We began with a minibinder of 76 residues, built from three helices, for which the modelling could find no convincing way to sit on its target. That target was the eukaryotic large ribosomal subunit protein uL11, or at least the portion of it given here.

The target sequence: MHQHETSRTIEVVPSASALIIKALKEPPRDRKKQKNIKHNGSVPFDEIVNIARQMRHRSLARELSGTIKEILGTAQSVGCSVDGRHPHDIIDDINSGAIECPAS

The starting design: SDYEEYLKNYLRIMNRIADMYERKLESGKVSPRLLFIEFSEFKNEVKKEYDTEDKRVKRVLKRIDKVLERIEARIQ

Every structure and binding outcome you will meet was estimated by computation, and none was measured. A script chose the mutations, always making them in the binder and always building on the best design so far.

The first mutation was Y6->M, in helix 1. Once it was introduced, the design became a tighter binder in the prediction. It now had a defined pose, in which M6 just grazed the target's N40. So light a touch hardly explains the gain, and it may be that removing the bulky, rigid tyrosine mattered more than adding methionine. M6 was carried forward.

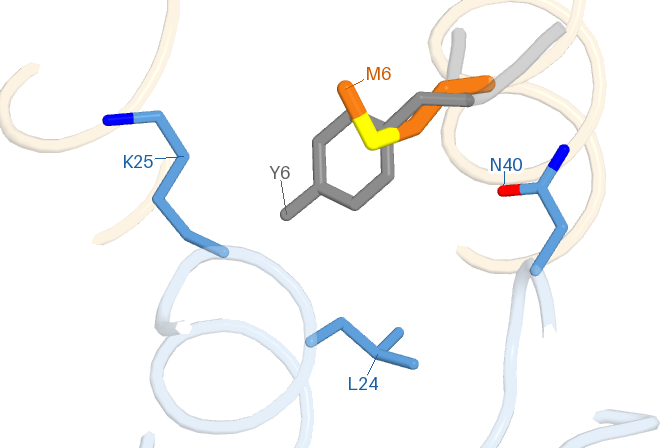
Y6->M beside the target's L24, K25 and N40, with the old side chain in gray, the new one in orange and target residues in blue. In every panel, a dashed line is a polar contact in that particular model; a bond that most other predictions lack is treated as absent in the text.

Next came E45->W, in helix 2. As long as this mutation was included, the binder was expected to underperform the best design so far. E45 had rested against the target's A18, I21 and K22, and with tryptophan there the binder could no longer be placed reliably. Glutamate offers a slim carbon stem to nonpolar neighbours and a charge that suits a nearby lysine, whereas the large indole ring probably did not fit. We kept E45.

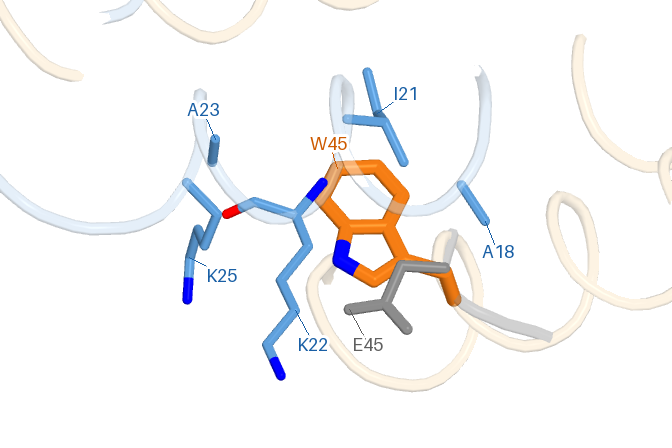
E45->W, with the mutant laid onto the earlier design's pose, near the target's A18, I21, K22 and K25.

Back in helix 1, we had I17->E. For predicted binding to the target, it was very harmful. The isoleucine had lain against the target's S17 and V78, and the mutant had no dependable pose. Burying a carboxylate against valine means stripping away its water with no opposite charge in return, which is the likely reason. The mutation was dropped.

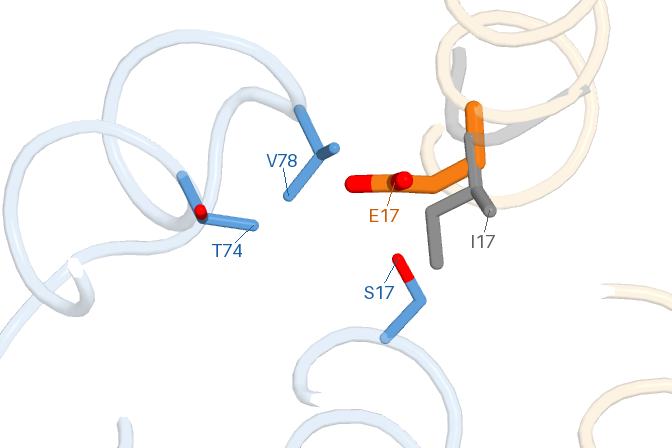
I17->E, overlaid on the earlier design's pose, with the target's S17, T74 and V78.

The next mutant combined I13->M in helix 1 with L34->F and E45->D in helix 2. It was predicted to bind much less avidly than the best design so far. Beforehand, I13 had nestled against the target's L24 and V78, L34 had skimmed its R58, and E45 had covered its A18, I21 and K22. Afterwards, no clear pose remained. A more flexible side chain at 13, a bulkier one at 34 or a shorter one at 45 could each have spoiled the fit, and we cannot tell which did. None was kept.

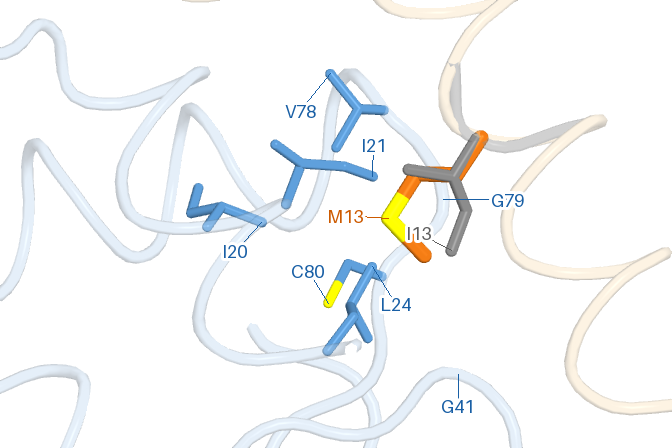
I13->M, superimposed on the earlier design's pose, among the target's I20, I21, L24, V78 and C80.

Position 6 then came up again, with M6->R. This mutant's computed binding fell short of the best design so far. Methionine's faint contact with the target's N40 gave way to an uncertain pose. With both tyrosine and arginine faring worse than methionine, this spot seemed to prefer a moderately sized nonpolar side chain, though the contacts offered little explanation. M6 stayed.

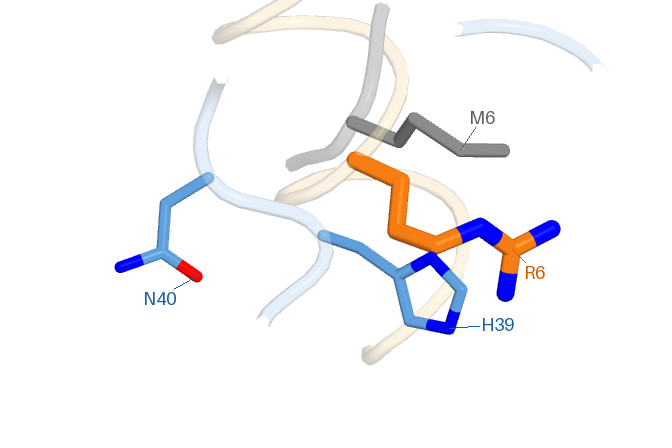
M6->R next to the target's H39 and N40.

Now consider I17->F. Once phenylalanine was introduced, the design became a tighter binder in the model. The ring kept isoleucine's contacts with the target's S17 and V78 and also reached its I20 and T74. Elsewhere, the binder's M6 met the target's H39, and its N9 settled against the target's N40 with a hydrogen bond. In exchange, the binder's M20 left the target's V78, and its Y50 left the target's I21.

Put glutamate, isoleucine and phenylalanine side by side, and the natural inference is that this patch rewarded a nonpolar side chain large enough to cover it. F17 joined M6 in the best design so far.

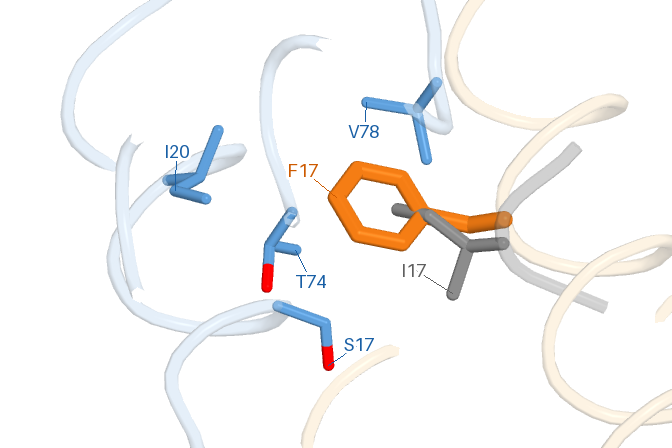
I17->F among the target's S17, I20, T74 and V78.

Over in helix 3, the script made K62->R. With this mutation included, the binder was predicted to track the best design so far closely. Neither lysine nor arginine made lasting contact with the target, so exchanging one positive side chain for another presumably gave the interface nothing to notice. We stayed with K62.

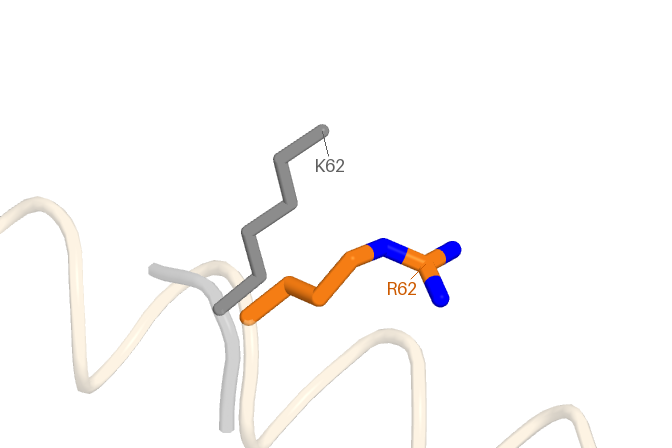
K62->R, with no target residue close enough to be drawn.

Then came F42->A, in helix 2. For modelled binding to the target, it was harmful. F42 had leaned on the target's S17 and I21, while alanine touched only I21, and the pose shifted. The binder's F17 now reached the target's I21, and its E45 formed a salt bridge with the target's K25 while leaving A18. The hydrogen bond from the binder's N9 to the target's N40 also went. Apparently the new contacts could not make up for the missing ring and the rearrangement that followed. F42 was retained.

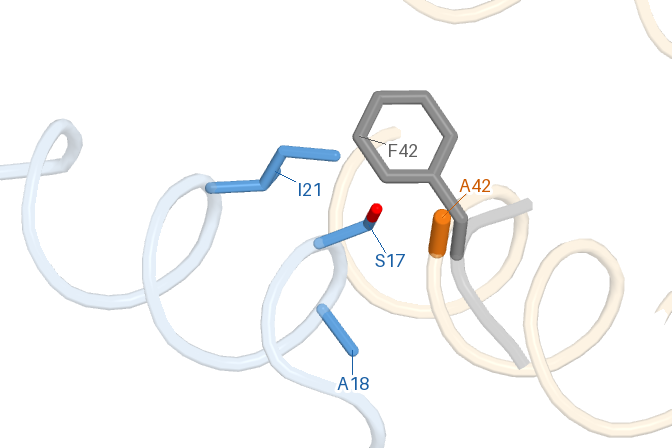
F42->A facing the target's S17, A18 and I21.

Another mutant paired E41->R, in helix 2, with Y50->V, in the loop after it. It was expected to bind far less avidly than the best design so far. E41 had only brushed the target's A18, Y50 had lain along the target's K25, and with both changed the binder found no trustworthy placement. One mutation reversed a charge and the other removed an aromatic ring, but this mutant alone could not separate their effects. Both were discarded.

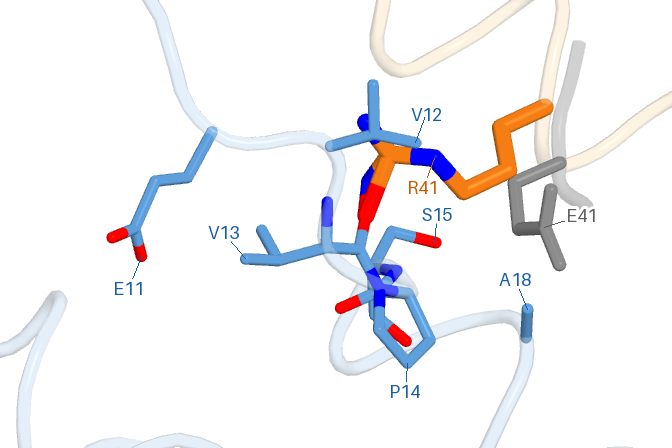
E41->R near the target's E11, V13, P14, S15 and A18.

We returned to helix 1 for N9->T. This mutant's predicted binding paralleled that of the best design so far. Asparagine had made hydrogen bonds to the target's N40 and to the backbone of its H39, whereas threonine simply rested against N40. Why did losing those bonds cost so little? Perhaps they were exposed enough for water to replace them at little expense. With nothing gained, N9 remained.

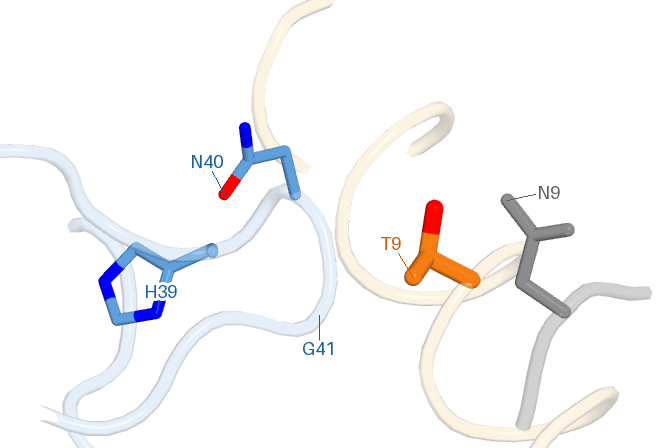
N9->T alongside the target's H39, N40 and G41.

The next pair was E41->Q and Y50->W. Once these were introduced, the design was computed to be a tighter binder. Where E41 had scarcely reached the target's A18, Q41 sat against its P14 and made hydrogen bonds to the backbone of its V13 and S15. The binder's E38 also gained a backbone hydrogen bond with the target's S15. W50, meanwhile, gave up tyrosine's contact with the target's K25 and found no steady replacement.

Glutamine's amide can donate hydrogen bonds to backbone carbonyls, which a charged glutamate cannot. That makes an appealing explanation, but neither mutation was tested alone, so the gain belonged to the pair. Both were carried forward.

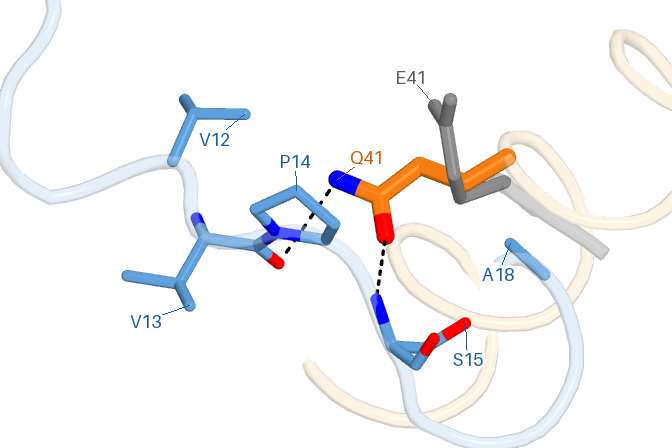
E41->Q beside the target's V13, P14, S15 and A18.

On that background came E5->A and Y10->A in helix 1, together with the reversion W50->Y. As long as all three were included, the binder was expected to outbind the best design so far. E5 had made no lasting contact, and A5 lightly touched the target's N40. Y10 had pressed on the target's L24 and G41 and hydrogen-bonded to the L24 backbone, while A10 merely grazed its I21. The restored Y50 lay against the target's I21 and K25 and hydrogen-bonded to the I21 backbone.

In addition, the binder's N9 reached the target's G41 and its V46 reached the target's I21, although its Q41 lost the bond to the target's V13. Trimming helix 1 may have let helix 2 and the loop settle closer around I21, but no single mutation can take the credit. All three were kept.

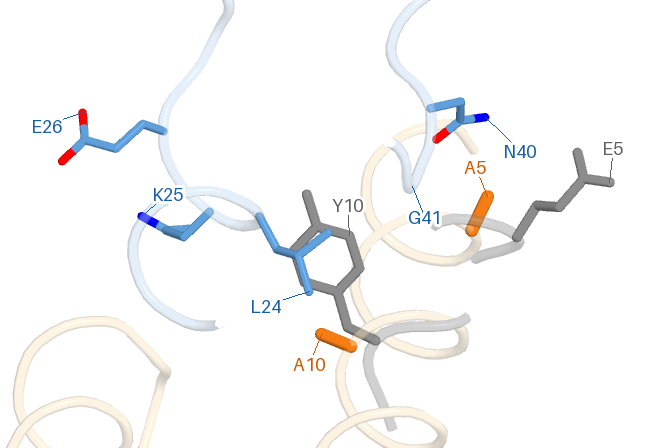
Y10->A and E5->A, with the target's L24, K25, N40 and G41.

The script then combined I13->S and R16->P in helix 1 with E45->A in helix 2. For predicted binding, this set was severely harmful. I13 had fitted against the target's L24, V78 and C80. R16 had lain on the target's V78 and hydrogen-bonded to the backbone of its S77, and E45 had spanned its A18, I21 and K22. The mutant had no credible pose. Serine puts a small polar group on a greasy patch, proline tends to break a helix, and alanine has little reach, so any of them could have contributed. We kept none.

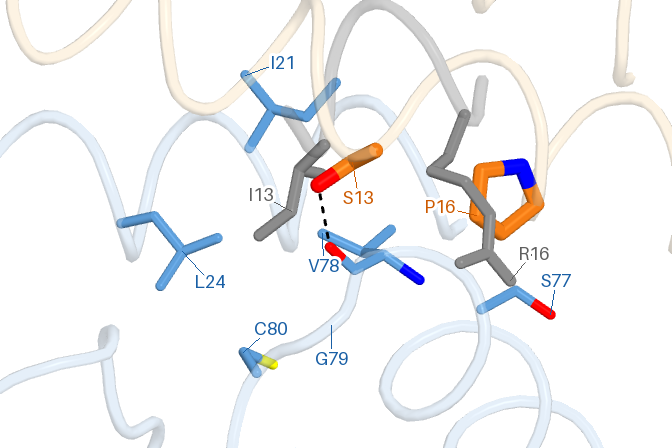
I13->S and R16->P opposite the target's L24, S77, V78 and C80.

Next, Y50->V was tried by itself. In the model, this mutant was likely to bind far less avidly than the best design so far. Tyrosine had covered the target's I21 and K25 and bonded to the I21 backbone, and with valine the whole pose became doubtful. Remember, though, that tryptophan had been tolerated here in an earlier design without any steady contact, so lost contacts may not be the whole story. The short, branched valine may also have suited the loop's shape less well than an aromatic residue. Y50 stayed.

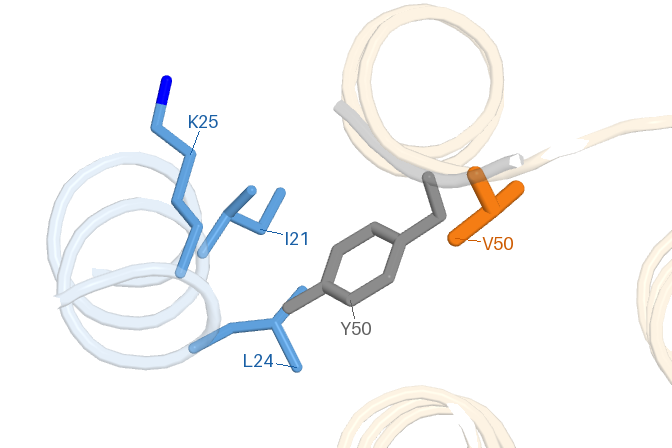
Y50->V near the target's I21, L24 and K25.

Next door, at the end of helix 2, we had E49->Y. This mutant's computed binding roughly matched that of the best design so far. Tyrosine lay against the target's K22 and K25 as glutamate had. The backbone hydrogen bond with K25 was lost at this position, but the binder's Y50 picked one up. The binder's E38 also lost its bond with the target's S15, and its E45 slipped off the target's I21 and K22. These changes seemed to add up to little, and E49 was retained.

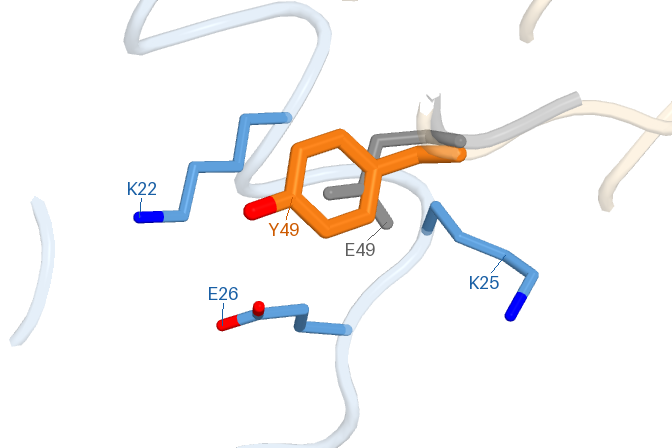
E49->Y beside the target's K22, K25 and E26.

In helix 1, the script made M14->F. Once it was introduced, the design became a weaker binder in the prediction. Both side chains touched the target's I21, and the binder's F17 now did too. However, the binder's E49 and Y50 lost their backbone hydrogen bonds with the target's K25 and I21, respectively. A rigid ring may have crowded a spot where flexible methionine could adapt to its neighbours. We kept M14.

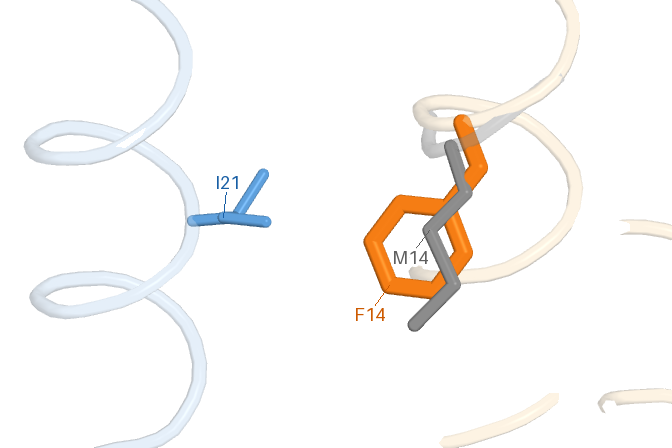
M14->F against the target's I21.

Then came E45->Y. As long as this tyrosine was included, the binder was expected to trail the best design so far. It kept glutamate's contacts with the target's A18 and K22 but missed I21. Farther away, the binder's N9 lost touch with the target's G41, and its E38 lost the backbone hydrogen bond with the target's S15. As with tryptophan earlier, an aromatic ring seemed too bulky here to let the rest of the interface close up. E45 remained.

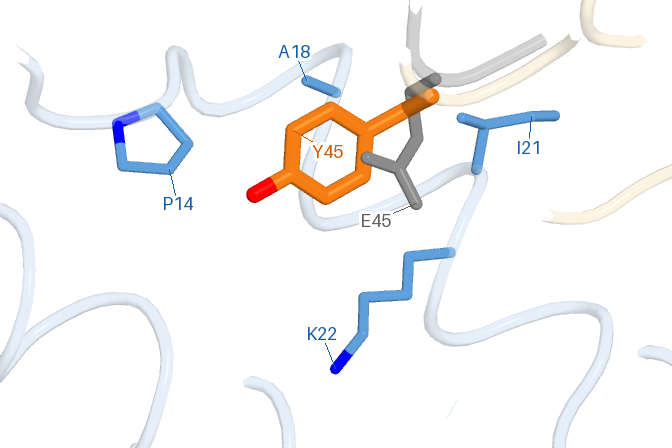
E45->Y among the target's P14, A18, I21 and K22.

The best design overall therefore carried E5->A, Y6->M, Y10->A, I17->F and E41->Q, with position 50 back at its original tyrosine. It was predicted to bind far better than the starting design, and its interface was modelled with confidence.

The final sequence: SDYEAMLKNALRIMNRFADMYERKLESGKVSPRLLFIEFSQFKNEVKKEYDTEDKRVKRVLKRIDKVLERIEARIQ

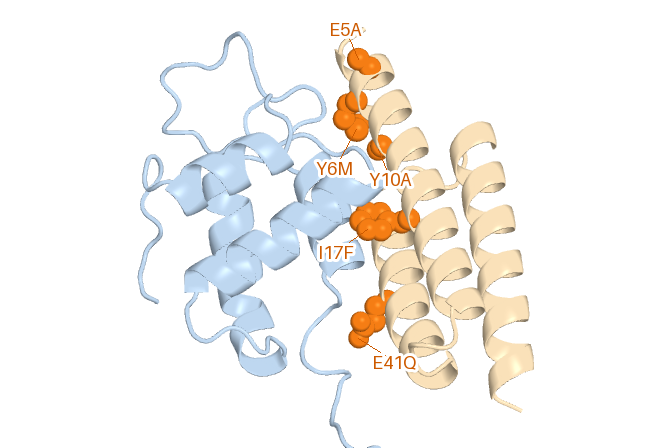
The whole final complex, with the target in pale blue, the binder in pale orange and the side chains that differ from the start as orange spheres.

So what did this target want from a binder? Above all, the predictions favored nonpolar cover for its helical face. From binder helix 1, that meant a large hydrophobic ring at 17 over the target's S17, I20, T74 and V78, an aliphatic I13 against its L24, V78 and C80, and a flexible M14 on its I21. From helix 2 and the following loop, the aromatic F42 and Y50, along with V46, gathered around that same I21. The binder's slender E45 lay across the target's A18, I21 and K22.

Around this centre, the favored design placed polar side chains that could bond to the target's backbone: N9 to G41, R12 to G79, R16 to S77 and Q41 to S15, naming the binder residue first each time. The binder's Y21 hydrogen-bonded to the target's S17, and its E38 formed a salt bridge with the target's R58. Most of these were never tested individually, and positions 9 and 49 each accepted a substitute. Near the start of helix 1, the predictions favored methionine at 6 and, as part of a combined change, alanines at 5 and 10.

They argued against a negative charge at 17, arginine at 6, shrinking the rings at 42 or 50, and adding rings at 14 or 45. Less certainly, since the changes came in combination, they also warned against a polar residue at 13 or a proline at 16. Extra bulk was favored where it reached more of the target, as at 17, and disfavored where it appeared to unsettle the neighbours without covering anything new.